# Reading a Minibinder Interface on a Cupin Domain Protein

The target is a cupin domain-containing protein from the Bacteroidota/Chlorobiota group, and the binder is a 76-residue minibinder. Every structure and every effect on binding described here comes from a structure prediction model's scoring of the interface; nothing was measured.

Target sequence: MSKTAEYWINSLALKPHPEGGYYREVYRSEEELKQHSLPLRYAGDRAFATSIFFLLKNNQISAFHRIQSDETWHCYAGVTLELFVLQTDGSLAHLLLGSQVERGEYLQVTIPRQHWFAARLVEQQGYALLGCTVAPGFHFDDFELANRKELIDRYPKHAEIISALTYD

Starting binder sequence: QKYFFDDDDDDEEQFEMYLKFLLKRYKSSKRVNPDLNYESFLKKKKKYLKFLMETFSEEQVEEFLKRFRKEVKKSQ

Modelled complex:
């Protein structure tokens, strides 16, 4: 019998995330980069890196957001997840995260800093278990959740997917 | 080498995280609509409030909303 979302949530002690899905931070470097050694966009010290487990199930989404660091997503288990990344030139990158490499799925994807991105399951049924690593490490001050109207105004050609992957 | 956290304080950590994220949503909405206030914002967040009630006790939700209102007034 295949493992379920509930198996992973319980086995990995995942917690509900307020923006959707389940997560748990499993690594935070003890050492920090001092603010004066970081690019000016950082408002304080940052860990060298942080890593979480992340799980989406069924129709849950990771709504459009961005941070100040690169973020790498790793596929661990479950069904295919789709990532949408708004590019600086106004285009939309669409990437599939999953284990079927022969079908163009990626086992890992790095989202570059300061890009708006969102995710959902392709089938909106089942689950996907992932690892997400951020370097310099995650800090809530870097996190920005997209406003639907504001993002559509910036990217009007992508209004439909933005509406589907924002909470407003 | 430090792979996992012991998470015996889950409820408090979850509570604080949810508050921080709702405040981010408020600040984002306030930027777009400067006339936004506590009451008008929450009227549009029924799904979020339903999620809180499914995750936390009624007493915890009341404390959550009390803290949220306090933080919104500080940012005036």
């Amino acid at each position: 019998m295949s493992k379920t979302a509930e198996y992973w949530i319980n086995s990995l002690a995942l917690k509900p995330h307020p923006e959707g899905g389940y997560y748990r931070e499993v690594y935070r470097s003890e050492e920090e980069l001092k603010q004066h050694s970081l690019p000016l966009r950082y408002a304080g010290d940052r860990a060298f890196a942080t890593s979480i487990f992340f799980l989406l199930k069924n129709n849950q989404i990771s709504a459009f957001h961005r941070i100040q660091s690169d973020e790498t997503w790793h596929c661990y288990a479950g069904v295919t997840l789709e990532l949408f990344v708004l590019q600086t030139d106004g285009s939309l990158a669409h990437l599939l995260l999953g284990s079927q490499v022969e079908r163009g799925e990626y086992l890992q994807v790095t989202i570059p800093r300061q890009h708006w991105f969102a995710a959902r399951l392709v089938e909106q049924q089942g689950y996907a278990l992932l690892g997400c690593t951020v370097a310099p490490g995650f800090h809530f001050d870097d996190f920005e959740l997209a406003n639907r109207k504001e993002l559509i105004d910036r990217y009007p050609k992508h209004a439909e997917i933005i509406s589907a992957l924002t909470y407003d | 080498q430090k792979y996992f956290f012991d998470d015996d304080d889950d409820d408090e950590e979850q509570f604080e995280m949810y508050l921080k994220f709702l405040l981010k949503r408020y600040k984002s909405s306030k930027r777009v609509n400067p006339d936004l206030n506590y009451e008008s914002f929450l009227k549009k967040k029924k799904k979020y409030l339903k999620f809180l009630m499914e995750t936390f006790s009624e007493e915890q939700v009341e404390e959550f909303l009390k803290r949220f209102r306090k933080e919104v007034k500080k940012s005036q």

The site combines a strand running from target Lys15 to Pro18, the nearby Tyr23, a helix end at Phe140, a loop from Phe143 to Asn147, and the chain's end around Tyr167. It is greasy in places, with exposed backbone and a few charges. The binder covers it mainly with helix 1, helped by helix 3. Each variant below is compared with the parent sequence, the best design so far.

## Y3S and S28Y

Binder Tyr3, in the leading loop, has no steady target contact. Ser28, on helix 1, lightly meets target Leu145 and Asn147. What happens when Tyr3 shrinks to serine and Ser28 grows into tyrosine?

Prediction: the effect is negative, and the parent sequence stays. Neither new residue is placed reliably enough to read its contacts. One possible reason is that a bulky Tyr28 fits poorly where a small serine sat, but the pair leaves this unresolved.

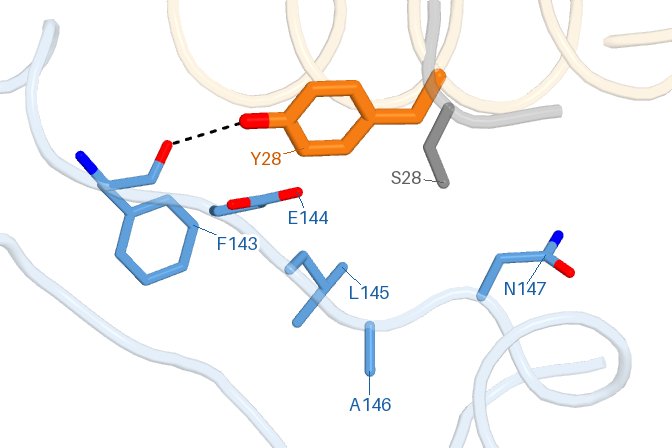
S28Y beside target residues Phe143 to Asn147, with the old side chain gray, the new one orange and the target's residues blue. The close-ups each come from a single predicted structure, whose polar contacts are dashed; a bond that most other predictions lack is treated as absent in the text.

## F4Y and Y18F

Phe4, in the loop, has no steady target contact. Tyr18, on helix 1, lies against target Pro16 and Pro18, and its side chain hydrogen-bonds to the backbone of Pro16. Does moving a hydroxyl from position 18 to position 4 help?

Prediction: this variant is predicted to bind more tightly, and both substitutions carry forward. Phe18 keeps Pro18 but loses the hydrogen bond, while binder Asp10 gains a salt bridge with target Lys15. A purely greasy ring probably suits the proline surface, though F4Y may contribute.

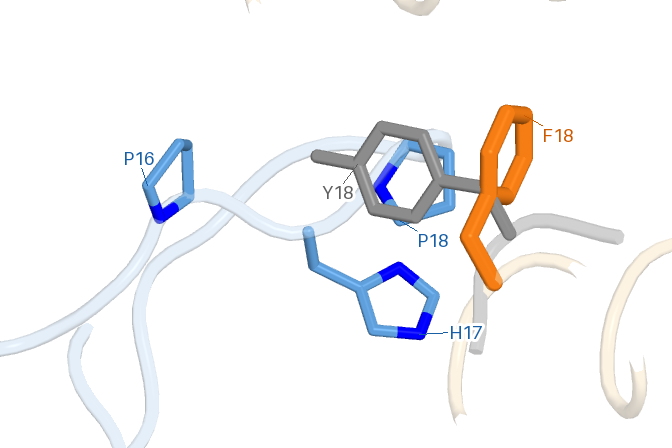
Y18F beside target Pro16, His17 and Pro18.

## K20D and Y48V

Lys20, on helix 1, rests against target Phe140. Tyr48, on helix 3, contacts target Glu19 and hydrogen-bonds to it. What if the first becomes a short acid and the second a small aliphatic?

Prediction: the effect is strongly negative, so the parent sequence is unchanged. The new side chains have no dependable placement. Both are smaller than the residues they replace, which likely costs contact, but the two losses cannot be separated.

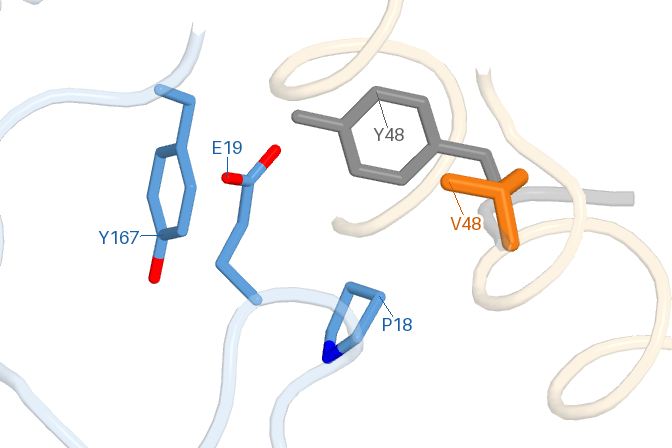
Y48V beside target Pro18, Glu19 and Tyr167.

## K20Y and R25Y

Lys20 still covers target Phe140. Arg25, also on helix 1, forms a salt bridge with target Glu19, touches Leu145, and hydrogen-bonds through its side chain to the backbone of Ala146 and Tyr167. Can two tyrosines do these jobs?

Prediction: binding is essentially unchanged, and neither substitution is kept. Tyr20 stays on Phe140 and adds a hydrogen bond to target Asp141; Tyr25 keeps only Leu145. The pose also shifts. Gains at one position may offset losses at the other.

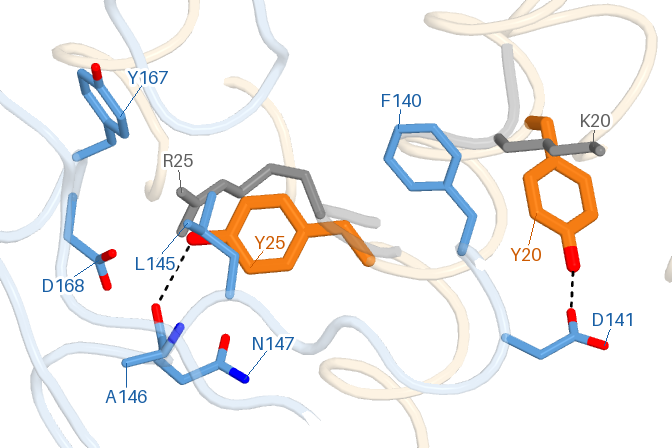
K20Y and R25Y beside target Phe140, Asp141, Leu145, Ala146, Asn147, Tyr167 and Asp168.

## Y3M and K24W

Tyr3 now touches target Val26. Lys24, on helix 1, lies along target Phe140 and Phe143, and its side chain hydrogen-bonds to the backbone of both. Would methionine at 3 and a large aromatic at 24 improve the fit?

Prediction: this variant is predicted to bind far more weakly, and the parent sequence stands. Neither new residue has a trustworthy position. Tryptophan lacks lysine's charge and flexible reach, a plausible cost at 24, though Y3M changes too.

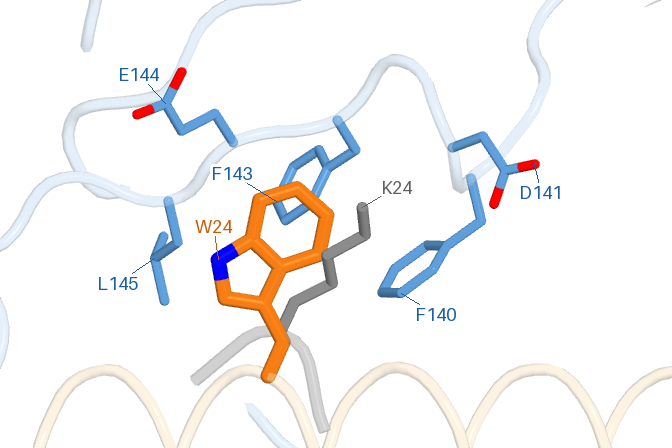
K24W beside target Phe140, Asp141, Phe143, Glu144 and Leu145.

## F21L and K24R

Phe21, on helix 1, spreads over target His17, Pro18, Glu19, Phe140, Phe143 and Leu145. Lys24 makes the contacts just described. What follows from a smaller greasy residue at 21 and a different positive one at 24?

Prediction: the effect is positive, and both substitutions join the parent sequence. Leu21 keeps Pro18, Phe140 and Phe143. Arg24 keeps Phe140 and the hydrogen bond to the backbone of Phe143. The pose shifts, and binder Arg25 and Arg31 lose salt bridges to target Glu19 and Glu150. The improvement may reflect a better overall fit, since the contact list itself gets shorter.

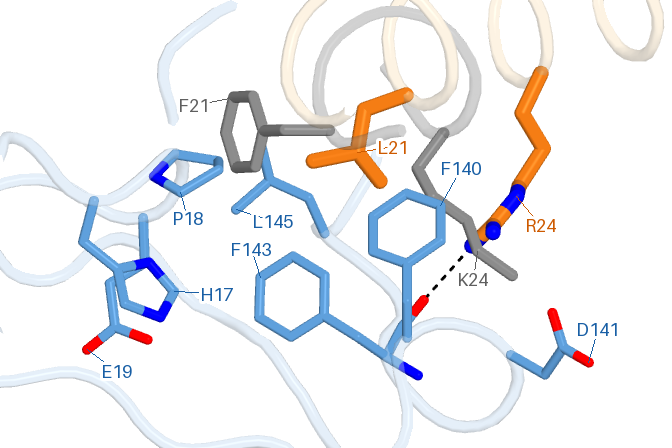
F21L and K24R beside target His17, Pro18, Glu19, Phe140, Asp141, Phe143 and Leu145.

## M17F and L65F

Met17, on helix 1, nestles among target Pro18, Tyr23 and Phe140. Leu65, on helix 4, has no steady target contact. Does a phenylalanine at each position strengthen the design?

Prediction: binding is predicted to weaken greatly, and the parent sequence remains. Phe17 meets His17 and Phe140 but loses Pro18 and Tyr23. Elsewhere, binder Gln14 loses its hydrogen bond to the backbone of Pro16. The contacts do not show which substitution does the damage.

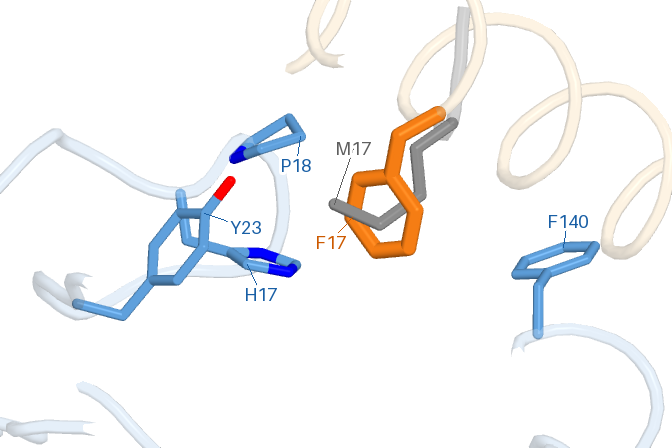
M17F beside target His17, Pro18, Tyr23 and Phe140.

## F18L and R25N

Phe18 covers target Pro16, His17 and Pro18. Arg25 contacts Asn147, and its side chain hydrogen-bonds to the backbone of Leu145 and Ala146. Are a leucine and a short amide adequate replacements?

Prediction: the effect is strongly negative, and nothing is carried forward. Neither replacement settles into a reliable pose. Asparagine is shorter than arginine and uncharged, so lost reach is a fair suspicion, but leucine's loss of the ring could matter as well.

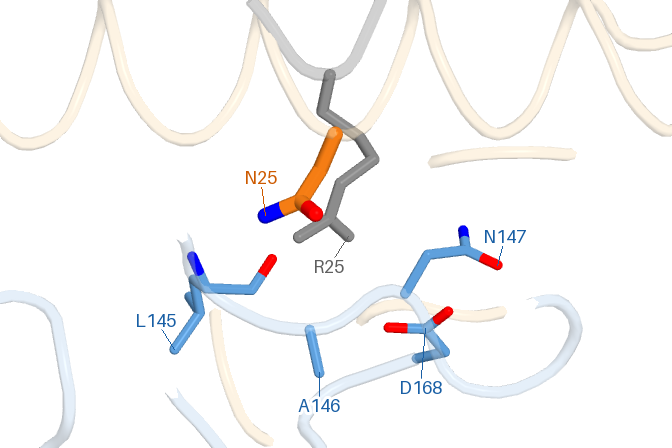
R25N beside target Leu145, Ala146, Asn147 and Asp168.

## Q14N and Y48F

Gln14, on helix 1, touches target Pro16 and hydrogen-bonds through its side chain to that residue's backbone. Tyr48 lies against target Tyr167, with a hydrogen bond between the two backbones. How much do one shorter amide and one missing hydroxyl matter?

Prediction: this variant is predicted to bind more weakly, so the parent sequence holds. Asn14 keeps the hydrogen bond but touches Lys15 instead of Pro16. Phe48 keeps both of Tyr48's contacts. Asparagine's shorter side chain may fit less well, though the pairing prevents a firm assignment.

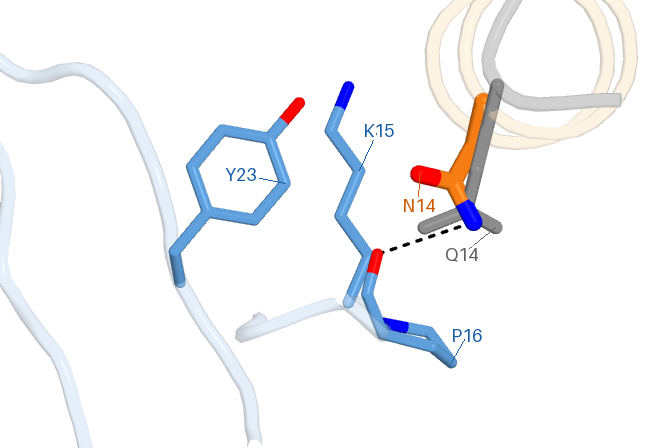
Q14N beside target Lys15, Pro16 and Tyr23.

## D11E and R24I

Asp11, on helix 1, has no steady target contact. Arg24 covers target Phe140 and hydrogen-bonds to the backbone of Phe143. If position 24 becomes purely greasy while 11 keeps its charge, what changes?

Prediction: the effect is strongly negative, and the parent sequence stays. Ile24 touches Phe143 but has lost the hydrogen bond, and the pose shifts. Isoleucine cannot replace arginine's polar contact, which probably contributes; Glu11 still has no steady contact.

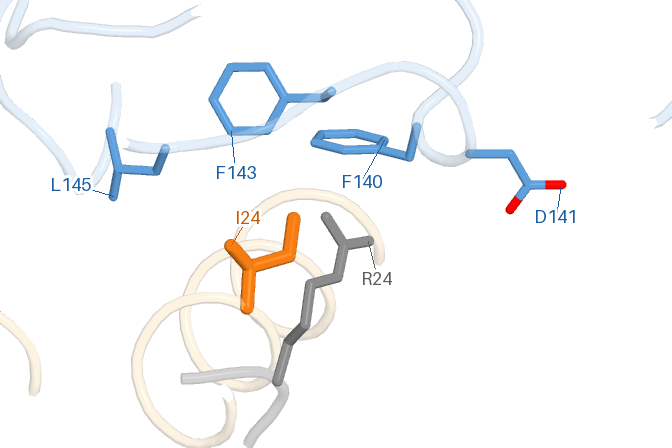
R24I beside target Phe140, Asp141, Phe143 and Leu145.

## Q1S and K47L

Gln1, in the loop, grazes target Val26. Lys47, on helix 3, sits near the like-charged target Arg148, yet it contacts Thr166 and Tyr167 and hydrogen-bonds through its side chain to the backbone of Ala164 and Thr166. Does removing its charge bring relief?

Prediction: no; binding is predicted to be far weaker, and both substitutions are dropped. Leu47 only grazes Tyr167, Ser1 has no steady contact, and the pose shifts. Leucine's inability to hydrogen-bond through its side chain is a likely factor.

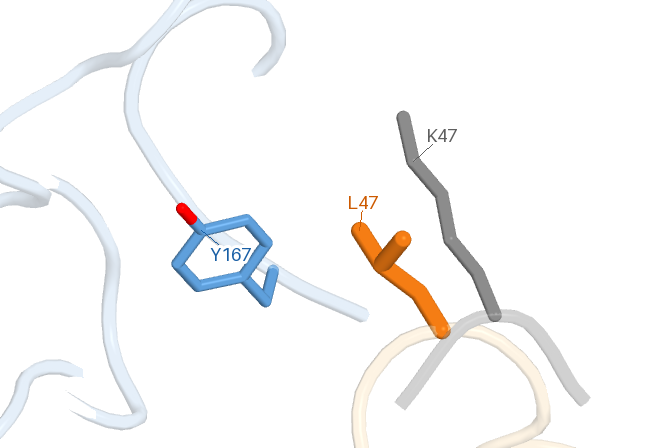
K47L beside target Tyr167, with the old binder laid onto the new pose.

## D10P and F51M

Asp10, on helix 1, lightly touches target Lys15. Phe51, on helix 3, contacts target Pro18, Gly20 and Tyr167. Can proline and methionine take over?

Prediction: the effect is negative, and the parent sequence is retained. Pro10 keeps the same light touch, while Met51 holds only Pro18. The lost contact with Tyr167 may matter, but a proline within a helix could also be costly.

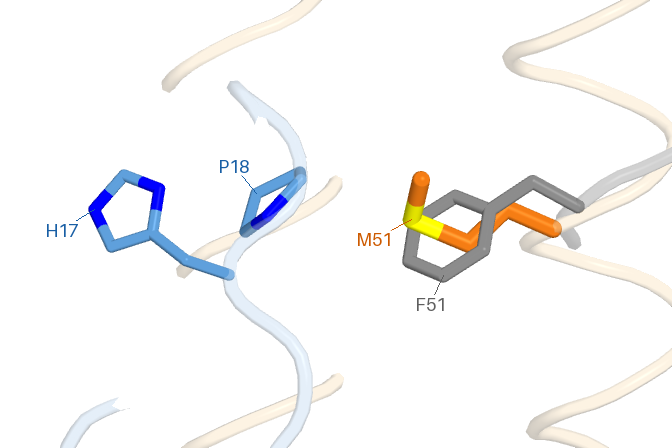
F51M beside target His17 and Pro18, with the old binder laid onto the new pose.

## M17F

Met17 again contacts target Pro18, Tyr23 and Phe140. With Leu65 left alone, what does phenylalanine do here?

Prediction: binding is about the same, and methionine stays. Phe17 keeps all three contacts and adds His17 and Phe138. Either greasy side chain seems to fit. The earlier large loss therefore depends on L65F, alone or in combination.

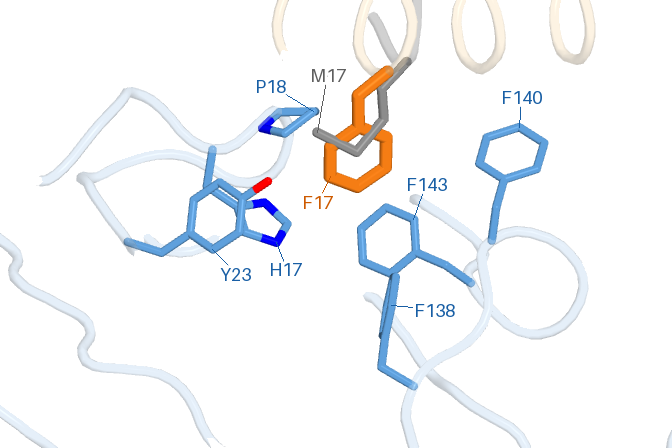
M17F beside target His17, Pro18, Tyr23, Phe138, Phe140 and Phe143.

## Y3S and L21V

Tyr3 has no steady target contact in this parent sequence. Leu21 touches target Pro18, Phe140 and Phe143. Is there anything to gain from two smaller residues?

Prediction: the variant is predicted to bind more tightly, and both substitutions carry forward. Val21 keeps every contact and adds Leu145. Arg25 also gains hydrogen bonds to Asn147. A compact greasy residue appears to suit this pocket, though Y3S may share the credit.

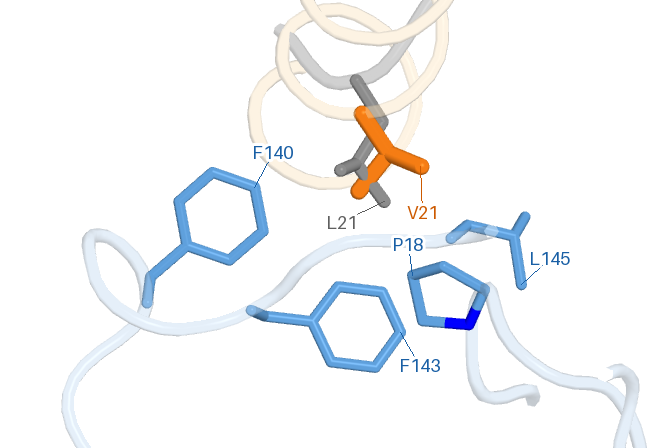
L21V beside target Pro18, Phe140, Phe143 and Leu145.

## F51L

Phe51 contacts target Pro18, Gly20 and Tyr167. Changed alone, does it do better as leucine?

Prediction: the effect is positive, and F51L enters the parent sequence. Leu51 keeps only Tyr167, while binder Tyr48 gains Leu145. Several contacts disappear elsewhere, including hydrogen bonds to Glu150, so the contacts do not explain the gain.

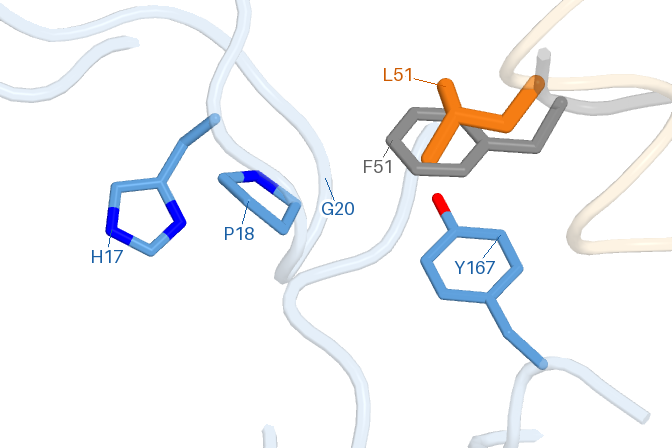
F51L beside target His17, Pro18, Gly20 and Tyr167.

## The best design

The F51L variant is the best overall, and is predicted to bind far more tightly than the starting design. It carries Y3S, F4Y, Y18F, F21V, K24R and F51L.

Final binder sequence: QKSYFDDDDDDEEQFEMFLKVLLRRYKSSKRVNPDLNYESFLKKKKKYLKLLMETFSEEQVEEFLKRFRKEVKKSQ

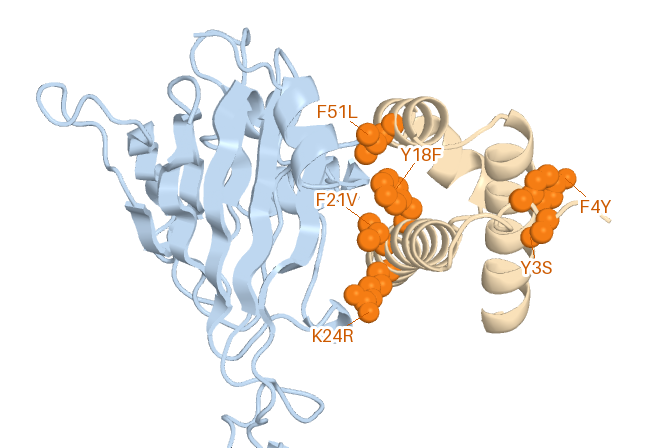
The whole final complex, with the target pale blue, the binder pale orange, and the side chains that differ from the start shown as orange spheres.

## What this target wants from a binder

The predictions favor a greasy stripe on helix 1 facing target Pro16 to Pro18, Phe140 and Phe143. Position 17 accepts methionine or phenylalanine. Position 18 seems to prefer phenylalanine to tyrosine or leucine, and 21 a compact valine, though those substitutions were always tested in pairs.

Around the stripe, long polar side chains reach the target's backbone. Glutamine at 14, arginine at 24 and 25, and lysine at 47 are the favored choices. Tryptophan or isoleucine at 24, asparagine at 25 and leucine at 47 all appear in strongly weakened variants, each with a partner substitution. Tyrosine is tolerated at 20 and 25 together, while aspartate at 20 is best avoided.

On helix 3, the predictions favor tyrosine at 48 and leucine at 51, both against Tyr167; only the leucine preference over phenylalanine is isolated. Finally, L65F is a warning: a position without target contact can still matter.